# Reshaping a helical minibinder against a GIY-YIG domain protein

The surface this binder covers, on a GIY-YIG domain-containing protein, is mostly polar and rich in charge. It runs from a helix bearing a tryptophan, across loops full of serine, threonine and lysine, to another helix where positive and negative side chains sit together. The binder is a 65-residue minibinder that meets it with two helices.

The target sequence: MESKSELEVYRMFFDGQVLKRGFWLYVWKISTPRGKCLYVGRTGDSSSPNATSPFNRIGQHLDLRENAKGNAMAKRLLEKGIKPSDCKFEMFAIGPIFPEQSSWEKHTPVRDTVTALEFALSEELKKRNYTVLGTHTSKKSLNERLFEKVLEKINDYFLWNLTS

The starting binder: SQEEIYLLIAIGYIDEAIENYLEQIEQSKNIESEKDRALKRKDALDDMEEDIDAAIKEYKEDLAQ

The two are predicted to dock like this:
């Protein structure tokens, strides 16, 4: 019987505001052994009239179990031969842009708006020469005024080019 | 080959999009309002189409590298 290693202490910090449910955008900054990259996501999807929080998405995105659902970020890293456990993660959560909605009729237009924002944000970061994991598409109309506000909130964080 | 790997990855995402759609359709049967049920089904279809489009776009971009 052999012990392989001593116990280690690792810290995690997060703003309590990211516990709020609603429709959010977020950008992950990921420092990997092969360079830095981004991942763009949102809360509020078609699976429920209830929205979730950025905090809940941390656990979903980094679930490494076989057949885990909602872990697209971890899958993208693994596809590139990068172990998520070798990375450092920072999430920039913007929102809630809209509160959780009370019905499907009210949920759908808001979800569509945020989906278009997610796509536009991903494309904008690619235009700024960041390495963005994954691919988004949307046929929903972009609210340009709201997108300008999103960019105002994140420009100070994404003014420099990340290497891949 | 690397091209075959890219194809398998894309197929995996397309399969997942279809599975999610079928799950959403099954869940929609629990919605009493016919109007709300139709809205959920439309949203699920839109999501599937967008996910499949994204998988194909990514495959094409990977091949161009």
């Amino acid at each position: 019987m052999e012990s392989k290693s001593e116990l280690e202490v690792y810290r995690m910090f997060f703003d309590g505001q990211v516990l709020k449910r609603g429709f959010w955008l977020y950008v992950w900054k990921i420092s990997t052994p092969r360079g830095k990259c981004l991942y763009v996501g949102r809360t509020g999807d078609s699976s429920s009239p209830n929205a979730t929080s950025p905090f809940n998405r941390i656990g979903q995105h980094l679930d490494l179990r076989e057949n885990a659902k909602g872990n697209a970020m971890a899958k993208r890293l693994l596809e590139k031969g990068i172990k998520p456990s070798d990375c450092k993660f920072e999430m920039f959560a913007i929102g809630p842009i809209f509160p959780e909605q009370s019905s499907w009729e009210k949920h759908t237009p808001v979800r569509d708006t945020v989906t278009a924002l997610e796509f536009a944000l991903s494309e904008e970061l690619k235009k700024r020469n960041y390495t963005v994991l994954g691919t988004h598409t949307s046929k929903k109309s972009l609210n340009e005024r709201l997108f300008e506000k999103v960019l105002e909130k994140i420009n100070d964080y994404f003014l420099w080019n990340l290497t891949s | 080959s690397q091209e075959e790997i890219y194809l398998l990855i894309a197929i995996g995402y397309i399969d997942e999009a279809i599975e999610n759609y079928l799950e959403q359709i099954e869940q929609s049967k629990n919605i009493e309002s016919e109007k709300d049920r139709a809205l959920k089904r439309k949203d699920a279809l839109d999501d599937m189409e967008e996910d499949i489009d994204a998988a194909i776009k990514e495959y094409k971009e990977d091949l161009a590298q």

All structures and outcomes here are computed rather than measured, so real binding may differ. Each candidate carries changes to the binder and is compared with the reference, the best design up to that point.

## Tyr13Glu and Asp36Ile

What happens when Tyr13 becomes glutamate and Asp36 becomes isoleucine? Tyr13, in the first helix, lies against the target's Arg76 and hydrogen-bonds to its Glu79. Asp36, in the second, touches the target's Trp104.

The pair is predicted to diminish binding sharply, leaving no reliable placement for the binder. A new negative charge near Glu79 could be responsible, but the two effects cannot be separated.

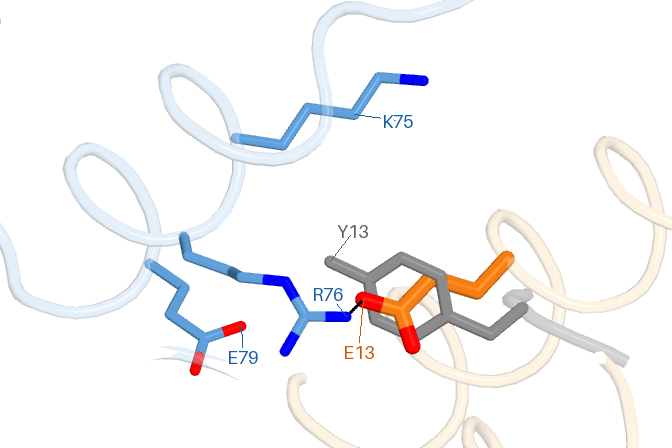
Tyr13Glu near the target's Lys75, Arg76 and Glu79, with the old side chain gray, the new one orange and target residues blue. In every panel, a dashed line is a polar contact in that particular model; some don't hold up in repeat predictions, and the text doesn't count them.

## Gln27Tyr

How does a tyrosine fare at position 27? The original glutamine, in the first helix, only grazes the target's Ser47.

This change is expected to hurt. The binder's position becomes uncertain, so there are no dependable contacts to explain why.

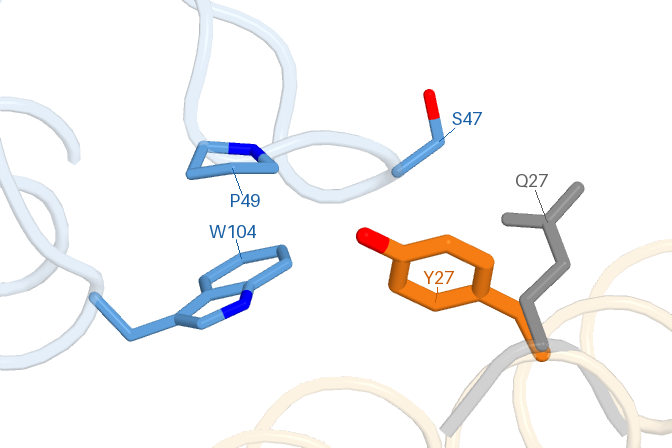
Gln27Tyr beside the target's Ser47, Pro49 and Trp104.

## Gln24Leu and Ala54Tyr

What about Gln24Leu in the first helix together with Ala54Tyr in the second? Gln24 rests on the target's Ser47, and Ala54 on its Thr135.

Together they are expected to reduce affinity greatly, and no trustworthy complex emerges. Tyrosine may be too large for the alanine's space, though losing the polar glutamine could also matter.

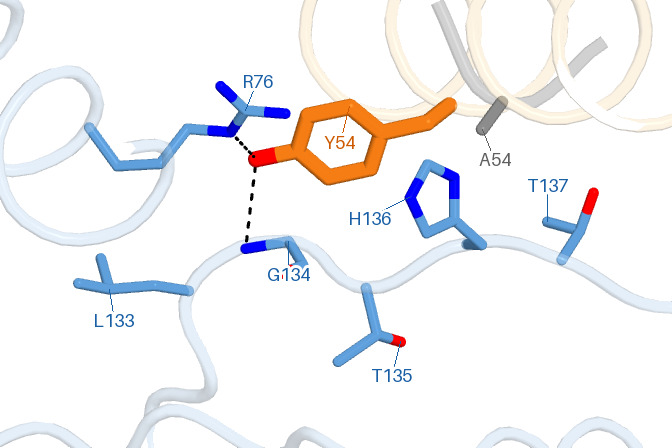
Ala54Tyr with the target's Arg76 and the stretch from Leu133 to Thr137.

## Leu39Tyr

What does an aromatic ring do at position 39? Leu39, in the second helix, sits against the target's Trp104 and Glu105.

The swap is predicted to boost binding substantially, and this candidate becomes the reference. Tyr39 keeps both contacts and also reaches the target's Thr108. Nearby, the binder's Asp36 now touches the target's Ser103 and hydrogen-bonds to the backbone of Trp104 and Glu105. The broad ring probably covers this helix more fully and helps seat its neighbor.

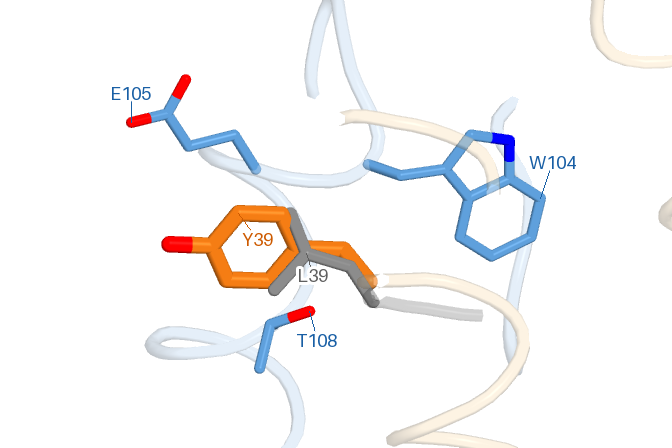
Leu39Tyr against the target's Trp104, Glu105 and Thr108.

## Tyr13Lys and Glu16Leu

How does the first helix respond to Tyr13Lys plus Glu16Leu? Tyr13 lies against and hydrogen-bonds to the target's Arg76 and Glu79, while Glu16 forms a salt bridge with its Lys75.

A large loss of affinity is expected. Lys13 pairs with Glu79 but sits near the like-charged Arg76, and Leu16 finds no lasting partner. Either change could be at fault, but a neutral tyrosine plausibly suits these mixed charges better than a charge of either sign.

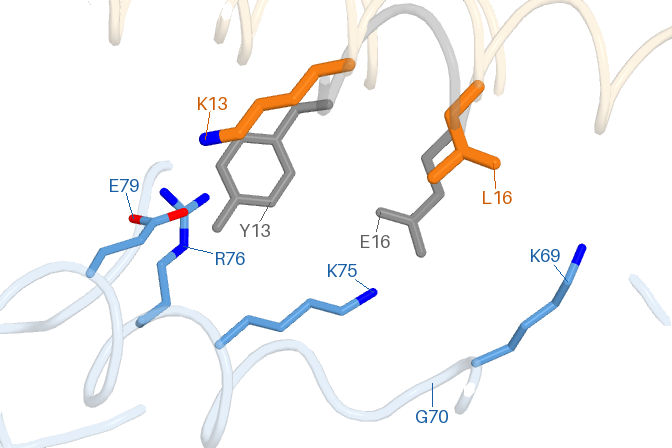
Tyr13Lys and Glu16Leu near the target's Lys75, Arg76 and Glu79.

## Glu50Asn

What follows if Glu50 becomes a neutral asparagine? This second-helix residue forms a salt bridge with the target's Arg111 and a backbone hydrogen bond with its Thr137.

The change is predicted to impair binding. Asn50 keeps the backbone bond but loses the salt bridge. The binder's Asp43 and Asp46 pair with Arg111 instead, apparently without making up the difference.

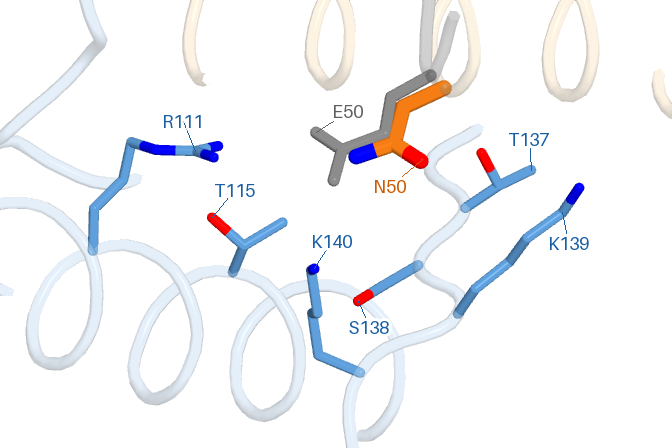
Glu50Asn with the target's Arg111, Thr115 and Thr137 to Lys140.

## Tyr39Lys and Glu49Trp

What comes of combining Tyr39Lys with Glu49Trp in the second helix? Tyr39 covers the target's Trp104, Glu105 and Thr108, and Glu49 pairs with its Lys139.

This combination is expected to hurt badly, and the binder has no clear position on the target. Giving up the ring at 39 is a likely contributor, although Trp49 also removes a charge pair.

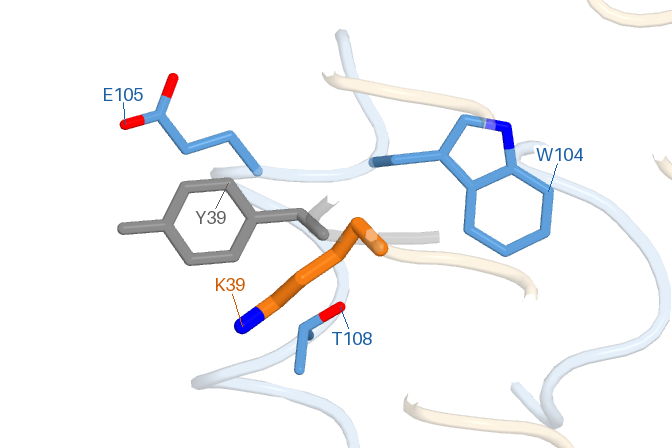
Tyr39Lys beside the target's Trp104, Glu105 and Thr108.

## Asp46Tyr

How does tyrosine compare with aspartate at position 46? Asp46, midway along the second helix, forms a salt bridge with the target's Lys140 but also lies near its negative Asp112.

Tyrosine is predicted to diminish binding severely. It touches the target's Arg111 and Lys140 and hydrogen-bonds to its Ser138, yet the salt bridge is gone. The binder's Asp47 and Glu49 also lose their pairings with the target's Arg42 and Lys139. Charge seems to matter more here than added surface.

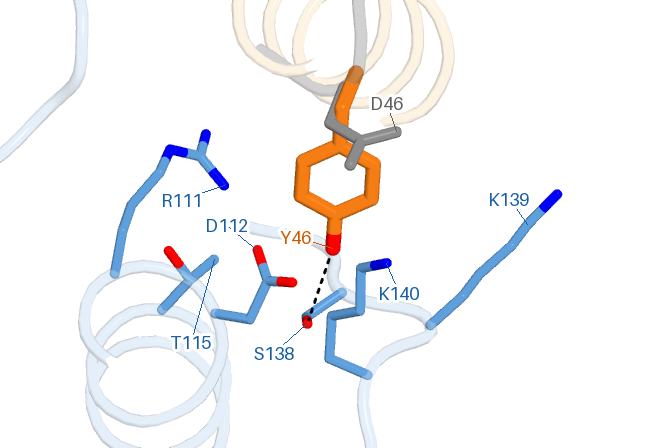
Asp46Tyr among the target's Arg111, Asp112, Ser138 and Lys140.

## Ile31Trp and Glu58Asn

What is the effect of Ile31Trp alongside Glu58Asn? Ile31, in the loop between the helices, touches the target's Trp104. Glu58, late in the second helix, pairs with the target's Arg76 and hydrogen-bonds to its Thr135, though it lies near its Glu79.

Affinity is expected to fall steeply, and the complex cannot be modelled with confidence. Extra bulk in the loop or the missing charge could each explain it.

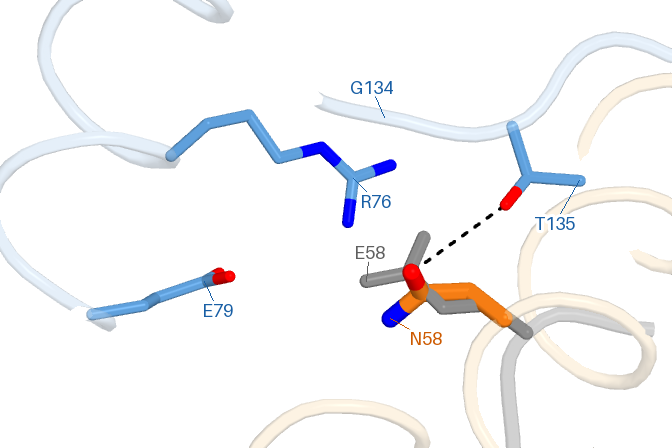
Glu58Asn near the target's Arg76, Glu79, Gly134 and Thr135.

## Asp36Glu

Does one more methylene matter at position 36? Asp36 touches the target's Ser103 and Trp104 and hydrogen-bonds to the backbone of its Trp104 and Glu105.

The longer acid is expected to enhance affinity and joins Tyr39 in the reference. Glu36 makes the same contacts, despite coming close to the like-charged Glu105. Backbone NH groups at the start of a helix welcome a carboxylate, and glutamate may reach them more comfortably.

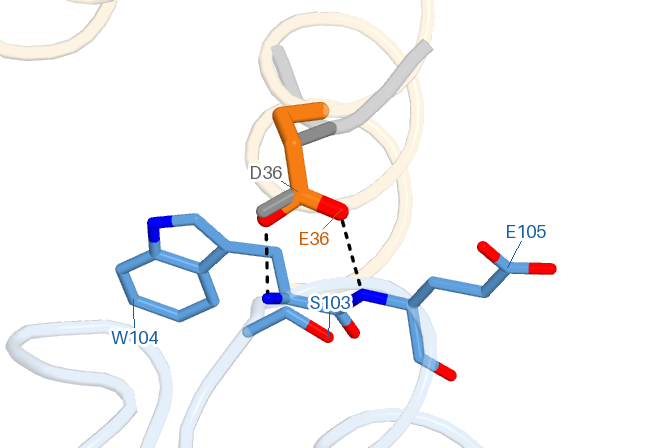
Asp36Glu at the target's Ser103, Trp104 and Glu105.

## Asp46Gly

What if position 46 has no side chain at all? Asp46 still pairs with the target's Lys140 and neighbors its Asp112.

Glycine is predicted to impair binding heavily. It merely brushes the target's Arg111, and the Lys140 contact disappears. Glycine also tends to destabilize helices, but since tyrosine fares poorly too, the missing carboxylate is the likelier common cause.

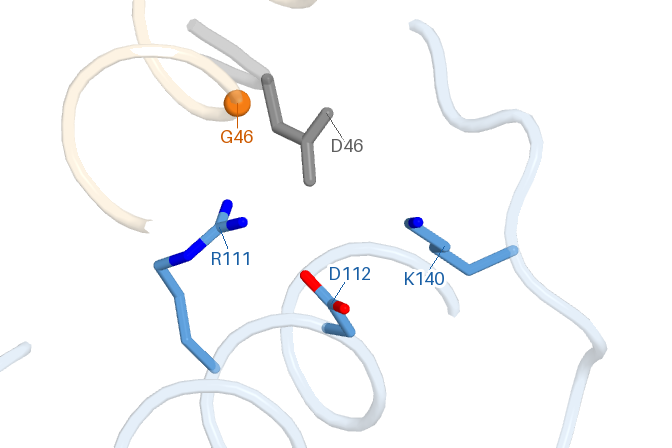
Asp46Gly with the target's Arg111, Asp112 and Lys140.

## Glu50Asn with Glu36 in place

How does Glu50Asn play out in the updated reference? Glu50 now hydrogen-bonds to the target's Thr115, as well as contacting its Arg111 and Thr137.

Once more, the change is expected to reduce affinity. Only the backbone bond to Thr137 survives, and the binder's Asp43 trades the target's Thr108 for Arg111. Glutamate's length and charge both appear useful here.

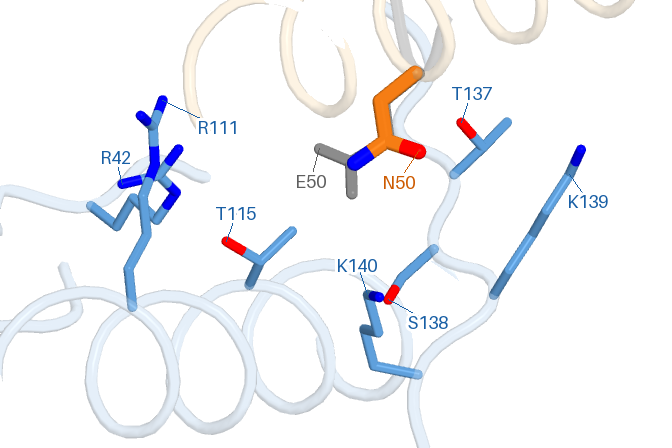
Glu50Asn near the target's Arg42, Arg111, Thr115 and Thr137.

## Ala54His

What does histidine do in place of Ala54? The alanine's methyl group sits against the target's Thr135 and His136.

A major drop in binding is predicted. His54 touches the same residues, but the binder's Glu50 loses its backbone bond to the target's Thr137, and Asp43 leaves the target's Thr108. A ring may wedge the helix away from this loop, which would also fit the earlier candidate carrying Tyr54.

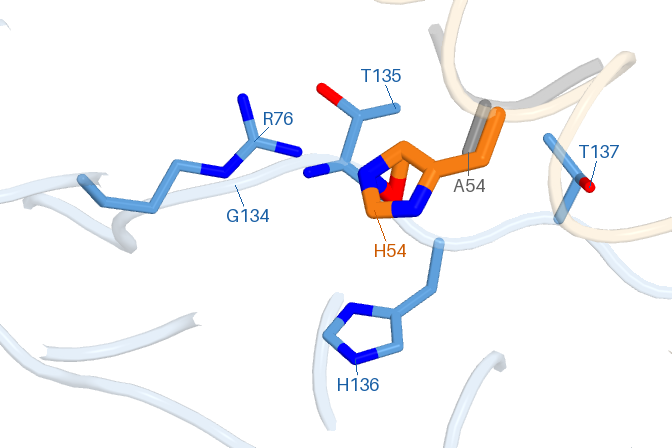
Ala54His against the target's loop from Gly134 to Thr137.

## Ile9Tyr and Asp43Asn

How do Ile9Tyr and Asp43Asn act together? Ile9, in the first helix, touches the target's Glu79. Asp43, in the second, contacts the target's Ser46 and hydrogen-bonds to its Thr108, close to its negative Asp112.

The pair is predicted to improve binding, and both changes enter the reference. Tyr9 stays against Glu79, while Asn43 keeps Ser46 and gives up Thr108. The binder's Glu61 also gains a salt bridge with the target's Lys126. Relieving the repulsion from Asp112 is a plausible benefit, but neither change is tested alone.

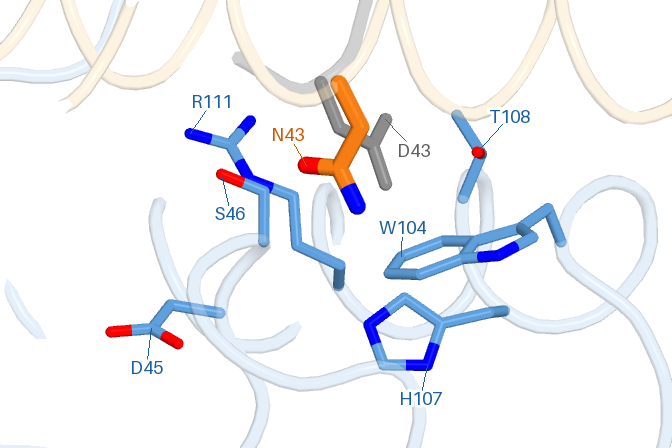
Asp43Asn near the target's Ser46, Thr108 and Arg111.

## Ala44Gln

What happens with a longer, polar side chain at position 44? Ala44, in the second helix, makes only slight contact with the target's Ser46.

Glutamine is expected to hurt considerably. It touches Ser46 just as lightly, while farther off the binder's Tyr9 and Tyr13 lose the target's Glu79 and Arg76, respectively. The helices may shift, though the local contacts do not explain the result.

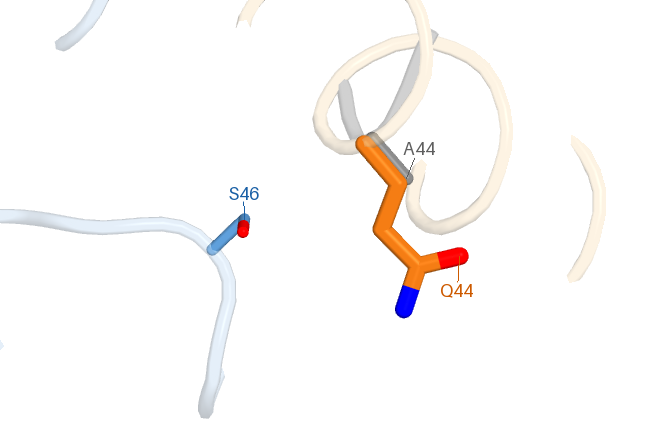
Ala44Gln beside the target's Ser46.

## Lys40Asp

What does reversing the charge at position 40 do? Lys40, in the second helix, lies along the target's Trp104 and hydrogen-bonds to the backbone of its Ser46.

The reversal is predicted to diminish binding strongly. Asp40 still touches Trp104 but loses the hydrogen bond, and the binder's Asp47 loses its salt bridge with the target's Arg42. Lysine can probably reach and donate to a backbone carbonyl, which a short carboxylate cannot do.

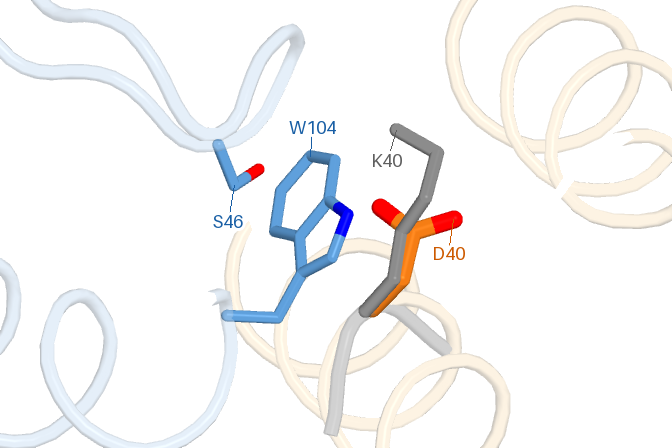
Lys40Asp with the target's Ser46 and Trp104.

## Glu36Asp

With Tyr9 and Asn43 present, how does aspartate compare at position 36? Glu36 touches the target's Ser103 and bonds to the backbone of its Trp104 and Glu105.

Shortening the side chain is expected to reduce affinity, so Glu36 stays. Asp36 makes the same backbone bonds, but at the far end the binder's Glu61 loses its hydrogen bond to the target's Thr135. Side-chain length may subtly set how the whole helix sits.

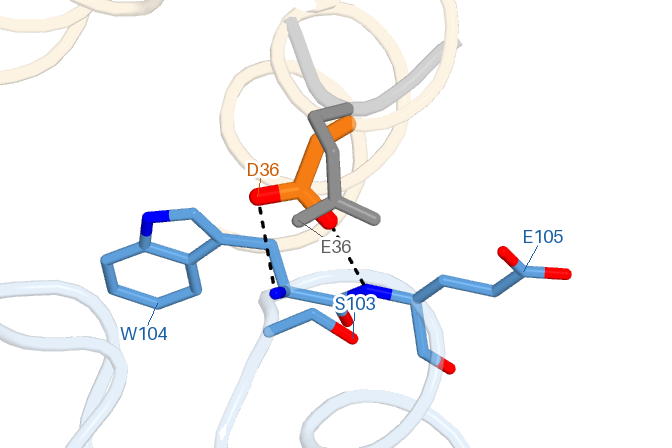
Glu36Asp at the target's Ser103, Trp104 and Glu105.

## The resulting design

The best design carries Ile9Tyr, Asp36Glu, Leu39Tyr and Asp43Asn. It is predicted to bind far better than the starting binder, with a confidently modelled interface.

Its sequence: SQEEIYLLYAIGYIDEAIENYLEQIEQSKNIESEKERAYKRKNALDDMEEDIDAAIKEYKEDLAQ

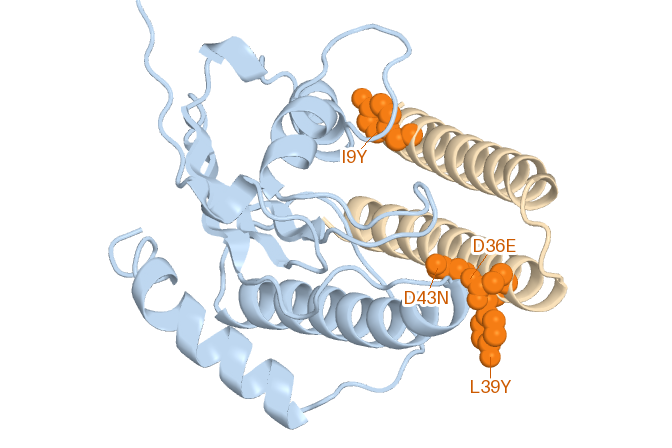
The final complex, with the target pale blue, the binder pale orange and side chains that differ from the start as orange spheres.

## What this target wants from a binder

The predictions favor a second helix anchored around the target's Trp104. That means tyrosine at binder position 39, glutamate rather than aspartate at 36 to meet the backbone, and lysine at 40 to reach the target's Ser46.

Farther along, they favor acids facing the target's positive charges: Asp46 for Lys140 and Glu50 for Arg111. The binder's Asp47 also pairs with the target's Arg42 and Arg111, though it is never varied. Positions 44 and 54 do best as small alanines.

Evidence elsewhere comes mostly from paired changes. It supports Tyr9 together with a neutral Asn43, and keeping Tyr13, Glu16 and Glu58 opposite the target's Lys75, Arg76 and Glu79.

The predictions argue against removing the charges at 46 and 50, reversing the one at 40, enlarging the alanines or putting tyrosine at 27. Extra bulk is expected to help most clearly at 39, where it extends an existing contact without sacrificing a salt bridge.